The target was the molybdopterin synthase sulfur carrier subunit.

Target sequence (residues cited without a prefix): MKIYARFFALYRERVGQTMVEMDLPEDATVADLVDDVLKRWPDFSPEPSKIVTAANKEYVKHTHVLEDGDEVAFIPPVSGGA

Starting antibody Fv (heavy chain H: and light chain L:, each numbered sequentially): VH: QVQLQESGPGLVKPSETLSLTCTVSGFSDDTFEDHWVRQAPGKGLEWLGVIDSDGGAGYNTPFTSRLTISVDTSKNQFSLKLSSVTAADTAVYYCARDDIFEDIHWGQGTLVTVSS VL: EIVLTQSPDFQSVTPKEKVTITCRASQSVGLDLHWYQQKPDQSPKLLIKHVSRPESGIPSRFSGSGSGTDFTLTINSLEAEDAATYYCQQYNGSSGTFGQGTKLEIK

In silico complex, binder last:
Amino acid sequence: MKIYARFFALYRERVGQTMVEMDLPEDATVADLVDDVLKRWPDFSPEPSKIVTAANKEYVKHTHVLEDGDEVAFIPPVSGGA
Amino acid sequence: QVQLQESGPGLVKPSETLSLTCTVSGFSDDTFEDHWVRQAPGKGLEWLGVIDSDGGAGYNTPFTSRLTISVDTSKNQFSLKLSSVTAADTAVYYCARDDIFEDIHWGQGTLVTVSS
Amino acid sequence: EIVLTQSPDFQSVTPKEKVTITCRASQSVGLDLHWYQQKPDQSPKLLIKHVSRPESGIPSRFSGSGSGTDFTLTINSLEAEDAATYYCQQYNGSSGTFGQGTKLEIK
């Protein structure tokens, strides 16, 4: 199953690309994708379980089950917040 | 619908600083990347640089000594300053925002002429 | 520095024909390759992002393909409104290089 991870801001800087293709087993979750990102980039996040993710233009939890061709955005924390 | 509008002087004297602001209106996510791109008359597109919502900036190599891009998230604006301009900097300047939901939005572009 | 070289620089084409534009990168760019359309006096319009993923509202006659250093934009059945200049772009957060452009005209 092919999943496309999309990166912004400091995550993009750590990866060096705006999007990468990841191979995952069928019925893999966003948590599985996060784990594979951390294997490839060990310093990606100090709290991987708290990474905010979006799939198909909607925020999703890490328990979200992925489908072939899905695009998952890894959303960095914003400074200043509100 | 997100809309972008460039603003600033259309005429700048040689050796001075070109200053432009892009104002973003409509709905936009808090995570984005904002670009400046220019196009000299009759020429191709030239990427100038990017600033993200956290203020991290990247510049095209020829411009690293002259170009500053900044963002003011409280005003939903981002800006360009290009110092020490010459006639070669005459171009249409475009701003663009790429947010997490993939639809990049472009301004209309503004012509800046560098002339004495 | 990444250099993108498009081919051809210019093409005069007949409506309903298939058009192919190529983009060659000086080094591998992964999926960070995009295609833009620009009509005279208009802002660039994103057609295809990340090699092969169409932007919302782009007609199905536009498609992108390629990998590594060699990429292709295809227009399967050219329409008169497709007369424009087409640019490939690489963007990876620190470099946002455009190709030199390919101008398509209708015969």

All structures were computed models, and all binding outcomes were predictions drawn from them rather than measurements.

In the first step, H:D52R+H:D98L, predicted binding was essentially unchanged. H:D52 had rested against A9, close to the like charge of E13, and the arginine turned that mismatch into a salt bridge. The leucine gave up the salt bridge from H:D98 to R6, which instead engaged H:E102 and the backbone of H:I100. Gains and losses may have cancelled, and the starting design remained the reference.

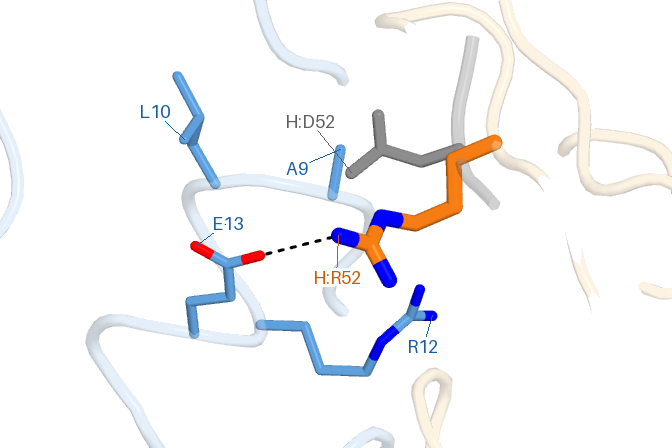
H:D52R beside target A9, L10, R12 and E13, with the old side chain in gray, the new one in orange and the target residues in blue. Each close-up shows one of several predicted models, with close polar atoms joined by dashes; only those that persist from model to model count as bonds in the text.

For H:D54A+H:E102W, the model expected binding to hold. The alanine lost the aspartate's hydrogen bond to the S79 backbone, while the tryptophan, like the glutamate before it, only grazed K57. Its large ring found no real packing, and neither substitution was kept.

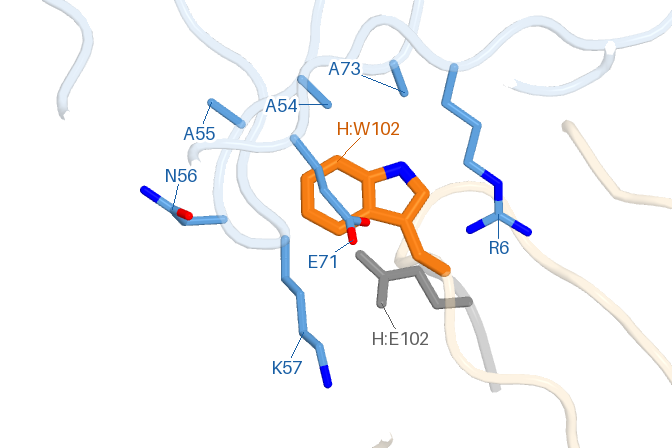
H:E102W with target R6, A54, K57 and E71.

H:D98I was evaluated for its effect on binding, and the computed call was neutral. The salt bridge to R6 was again exchanged for a hydrogen bond from the H:I100 backbone, and some packing on F8 and Y59 disappeared. The bridge thus seemed dispensable, perhaps because R6 had another partner. The reference stood.

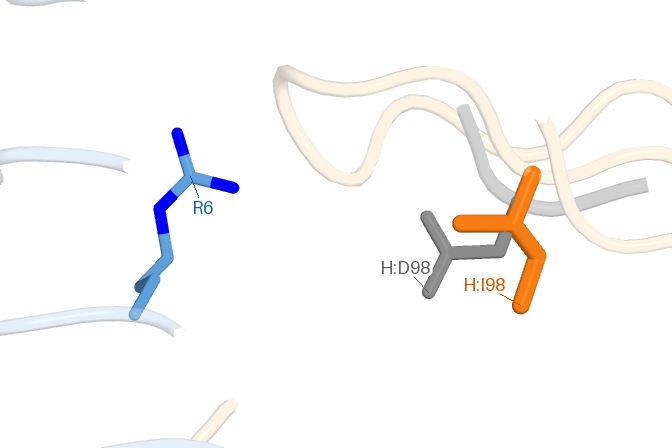
H:D98I with target R6.

The predicted change in binding for H:I100L+H:E102D+L:L31K was a large decrease. In the reference, H:I100 lay against F8 and I75, H:E102 brushed K57, and L:L31 covered Y4, M19, V20 and E21. The variant could not be placed reliably on the target and was dropped. Disturbed hydrophobic packing was a plausible cause, but no single substitution could be blamed.

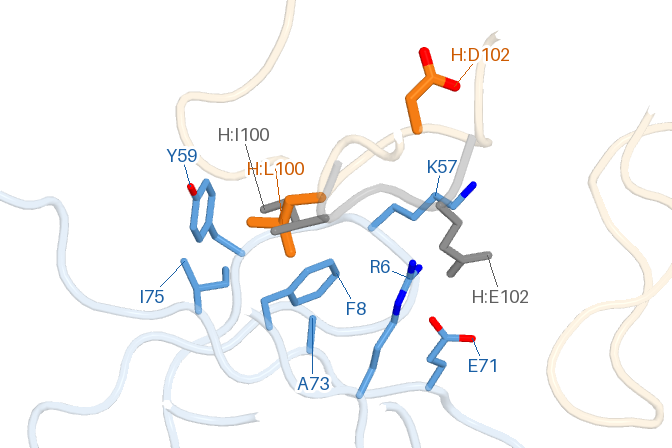
H:I100L+H:E102D with target R6, F8, K57 and I75.

For L:L31R, the model expected binding to fall. The arginine still met Y4 and formed a salt bridge with E21, but lost the leucine's contact with M19 and V20. An ion pair, which must compete with water, apparently did not repay the lost packing, so the leucine stayed.

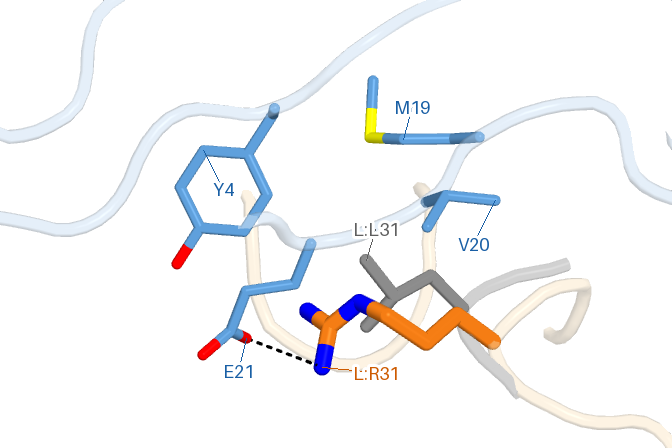
L:L31R with target Y4, M19, V20 and E21.

When H:D54L was evaluated, the predicted effect on binding was favorable. This CDR-H2 position traded its hydrogen bond to the S79 backbone for packing against V78. Since the earlier pair containing alanine had removed the same bond without benefit, the gain probably came from a nonpolar side chain long enough to reach the valine. This variant became the reference.

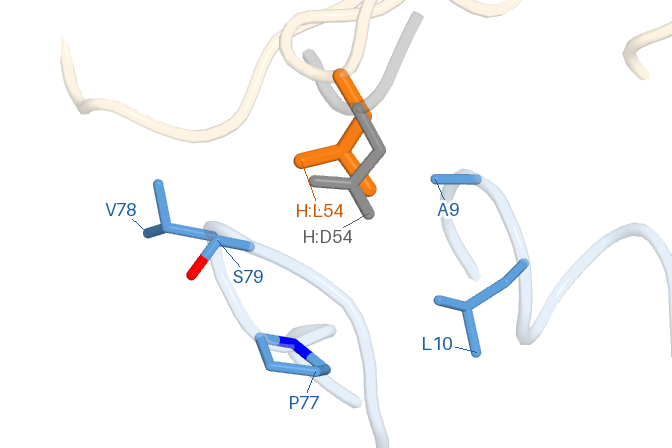
H:D54L with target A9, P77, V78 and S79.

The computed change in binding for H:D52L+H:G55R+L:Y91T was a steep decrease. H:D52 had contacted A9 and L:Y91 had contacted T18, whereas H:G55 had no stable partner. With no dependable model of the new complex, contacts could not explain the loss, and the set was discarded.

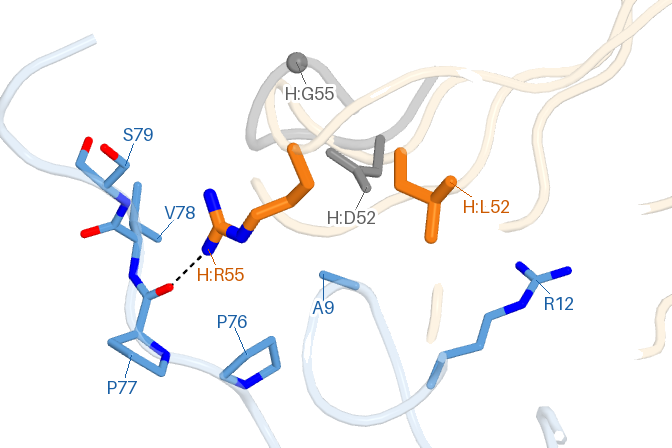
H:D52L+H:G55R with target A9, R12, P76 and V78.

For H:D52L+H:G55R+L:N92Y, the model expected binding to fall sharply. L:Y91 was intact this time, and the replaced L:N92 had only skimmed R12 and T18, yet the binding geometry was again uncertain. Suspicion therefore fell on the shared CDR-H2 pair, though this step did not separate its members. The reference was unchanged.

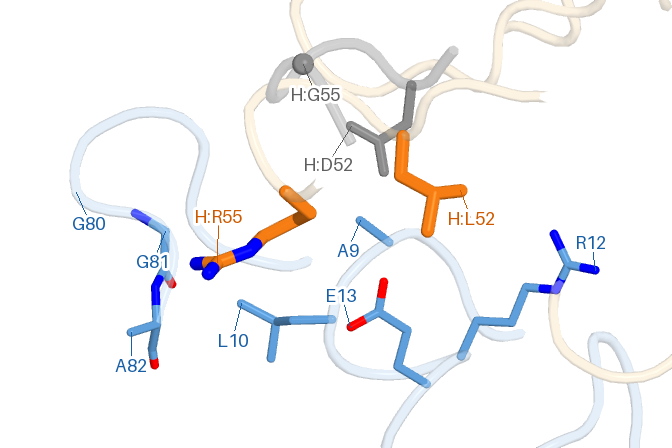
H:D52L+H:G55R with target A9, L10, R12 and E13.

H:E33D+H:G58Y+L:N92F was assessed for binding, and the prediction was unfavorable. The aspartate preserved the glutamate's salt bridge with R12, H:Y58 reached E13 where glycine had made no contact, and L:F92 settled against Q17. L:D32 and L:Y91 also gained hydrogen bonds. These added contacts did not account for the decline, and the combination was set aside.

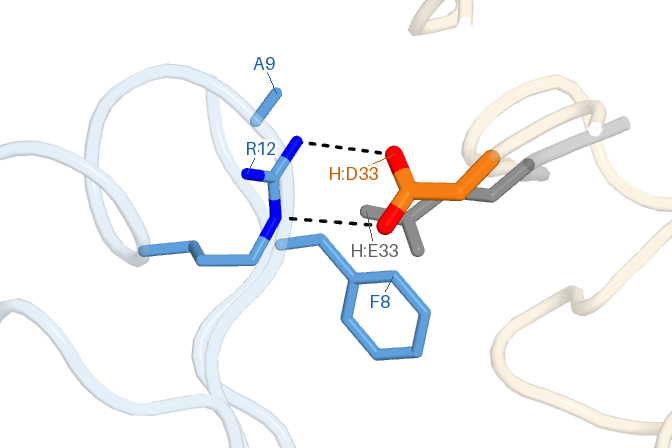
H:E33D with target F8, A9 and R12.

The predicted change in binding for L:S94N+L:S95T was a decrease. Neither CDR-L3 serine had steadily engaged the target, and of their replacements only the asparagine came to graze R12. The contacts offered no clear cause, although an effect on loop shape was possible. Both serines were retained.

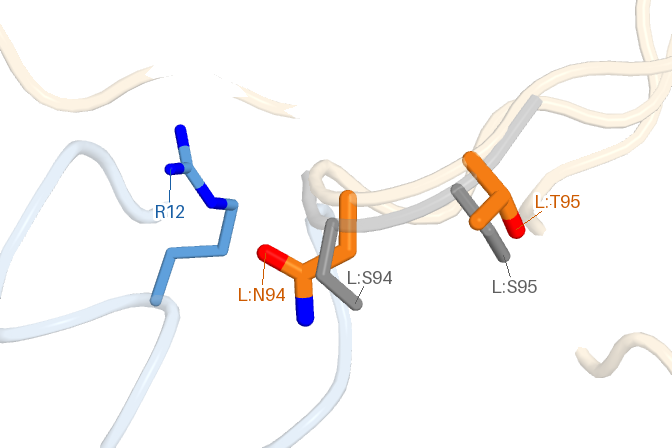
L:S94N+L:S95T with target R12.

For L:H50W, the model expected binding to weaken. The CDR-L2 histidine had sat against T18 and M19, and the tryptophan lay against R6 and M19 instead. L:R53 also lost its packing on M19, and L:Y91 its packing on T18, suggesting that the larger ring unsettled its neighbors. The histidine stayed.

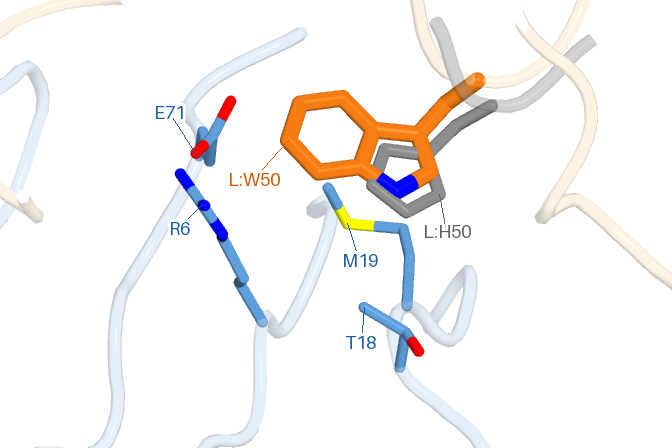
L:H50W with target R6, T18, M19 and E71.

H:G55R+L:S94N was evaluated, and the computed call on binding was unfavorable. The arginine, like the glycine, found no lasting partner, and the asparagine again only brushed R12. H:L54 gained packing on A9 and P76, so the contacts left the result unexplained. The recurrence of L:S94N in a losing pair made it a suspect without isolating it, and neither substitution was kept.

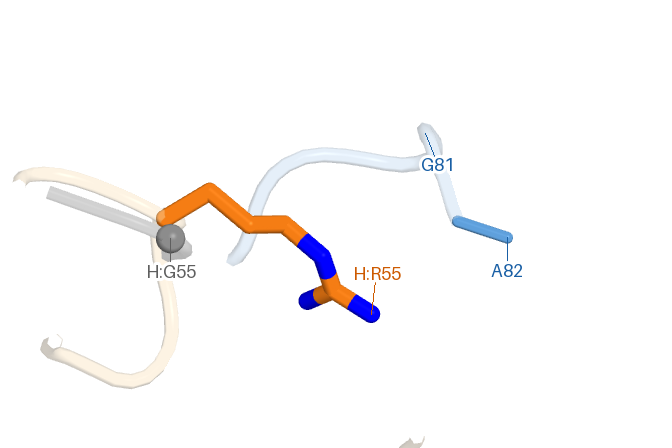
H:G55R with target G81 and A82.

The predicted change in binding for H:E33D+H:S53Y was an increase. The shorter acid in CDR-H1 maintained the salt bridge with R12. Where H:S53 had made no steady contact, the tyrosine hydrogen-bonded to the P76 backbone and leaned on V78, a natural role for a ring tipped with a hydroxyl. H:L54 gained contact with A9 and H:I100 with A73, while L:R53 left M19. Both substitutions entered the reference.

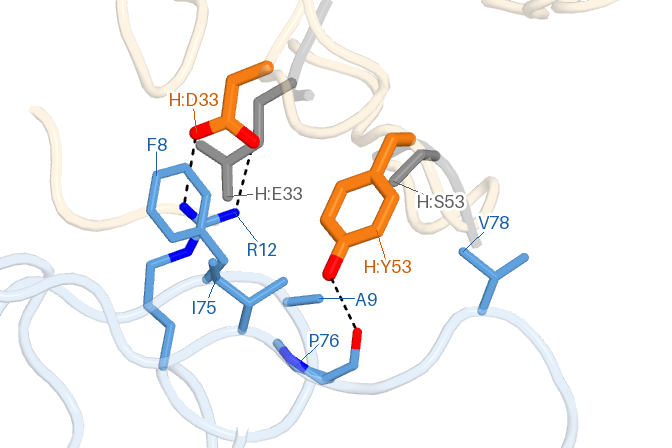
H:E33D+H:S53Y with target A9, R12, P76 and V78.

For H:Y53A, the model expected binding to fall. Truncation removed the bond to P76 and the packing on V78. The recent contacts of H:L54 with A9 and H:I100 with A73 went too, as did the hydrogen bond from H:D29 to Y59. This single substitution indicated that the tyrosine contributed in its own right, and it was retained.

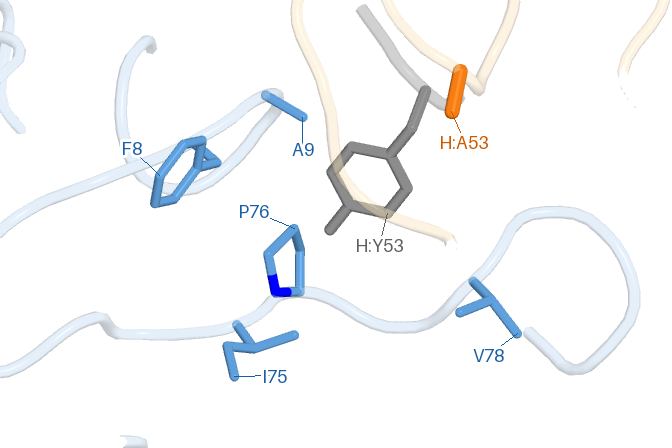
H:Y53A with target F8, A9, I75, P76 and V78.

H:F101M+L:K49Y was assessed for binding, and the modeled effect was unfavorable. In CDR-H3, methionine kept the phenylalanine's packing on K57, E58 and Y59 but not on A54. The framework tyrosine packed against and hydrogen-bonded to E71, which the lysine had scarcely reached, and L:R53 gained a bond to the G69 backbone. Losing the rigid ring of H:F101 may have outweighed these gains, though the substitutions were not tested apart. The reference stood.

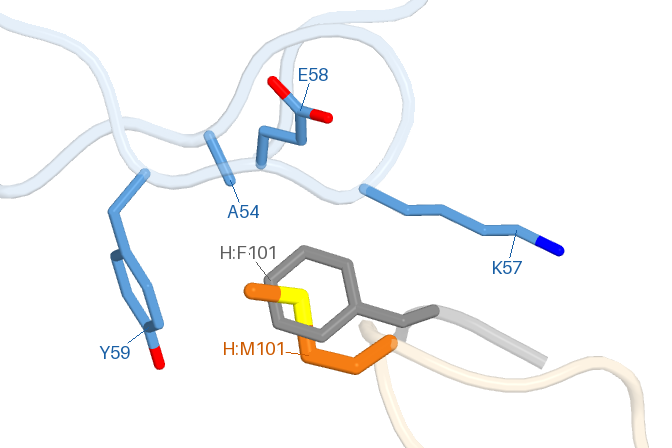
H:F101M with target A54, K57, E58 and Y59.

The computed change in binding for H:G55R+H:I100V+L:G96A was an increase. Valine, beta-branched like isoleucine, stayed against F8 and I75, gave up A73 and made a backbone hydrogen bond to R6. H:R55 and L:A96 had no steady target contact, like the glycines they replaced, while L:Y91 gained a hydrogen bond to R12. The credit could not be divided, and all three were carried forward. Since H:G55R was tolerated here, H:D52L became the likelier cause of the sharp losses in the steps that contained both.

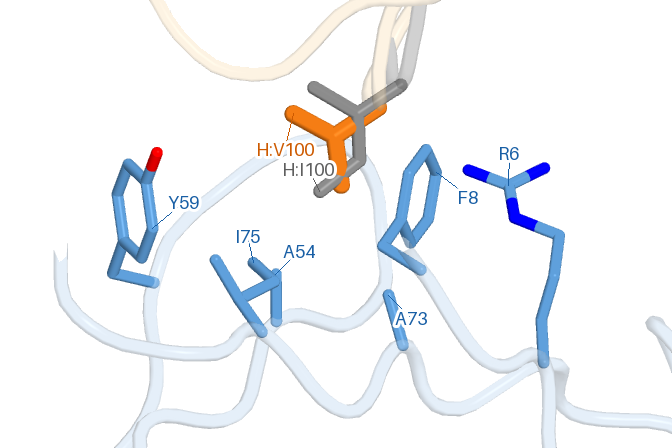
H:I100V with target R6, F8, A73 and I75.

This last reference was the best design overall. It carried H:E33D+H:S53Y+H:D54L+H:G55R+H:I100V+L:G96A, had a confidently modeled interface, and was predicted to bind far better than the starting antibody.

Final sequence: VH: QVQLQESGPGLVKPSETLSLTCTVSGFSDDTFDDHWVRQAPGKGLEWLGVIDYLRGAGYNTPFTSRLTISVDTSKNQFSLKLSSVTAADTAVYYCARDDVFEDIHWGQGTLVTVSS VL: EIVLTQSPDFQSVTPKEKVTITCRASQSVGLDLHWYQQKPDQSPKLLIKHVSRPESGIPSRFSGSGSGTDFTLTINSLEAEDAATYYCQQYNGSSATFGQGTKLEIK

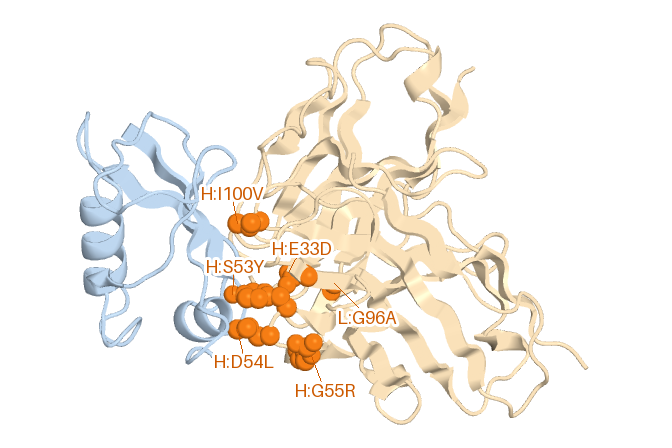
The whole final complex, with the target in pale blue, the binder in pale orange and the side chains that differ from the start as orange spheres.

Against this target, the predictions favored nonpolar packing supported by well-placed polar bonds. In CDR-H2, that meant tyrosine at H:53 and leucine at H:54 to cover A9 and V78, with the tyrosine bonded to the P76 backbone. In CDR-H3, the preferred designs had a beta-branched residue at H:100 against F8 and I75, and phenylalanine at H:101 against A54, K57, E58 and Y59, although both preferences rested on combined substitutions. On the light chain, leucine at L:31 and the compact histidine at L:50 suited the strand around M19. The polar contacts came from an acid at H:33 facing R12, basic L:K49 and L:R53 facing E71, and hydrogen bonds from H:D29 to Y59, L:D32 to T18 and L:Y91 to R12.

The predictions argued against a positive charge at L:31, a bulky ring at L:50 and truncation at H:53, and less directly against leucine at H:52 and asparagine at L:94. They also gave no reason to sacrifice existing hydrophobic packing for a new salt bridge.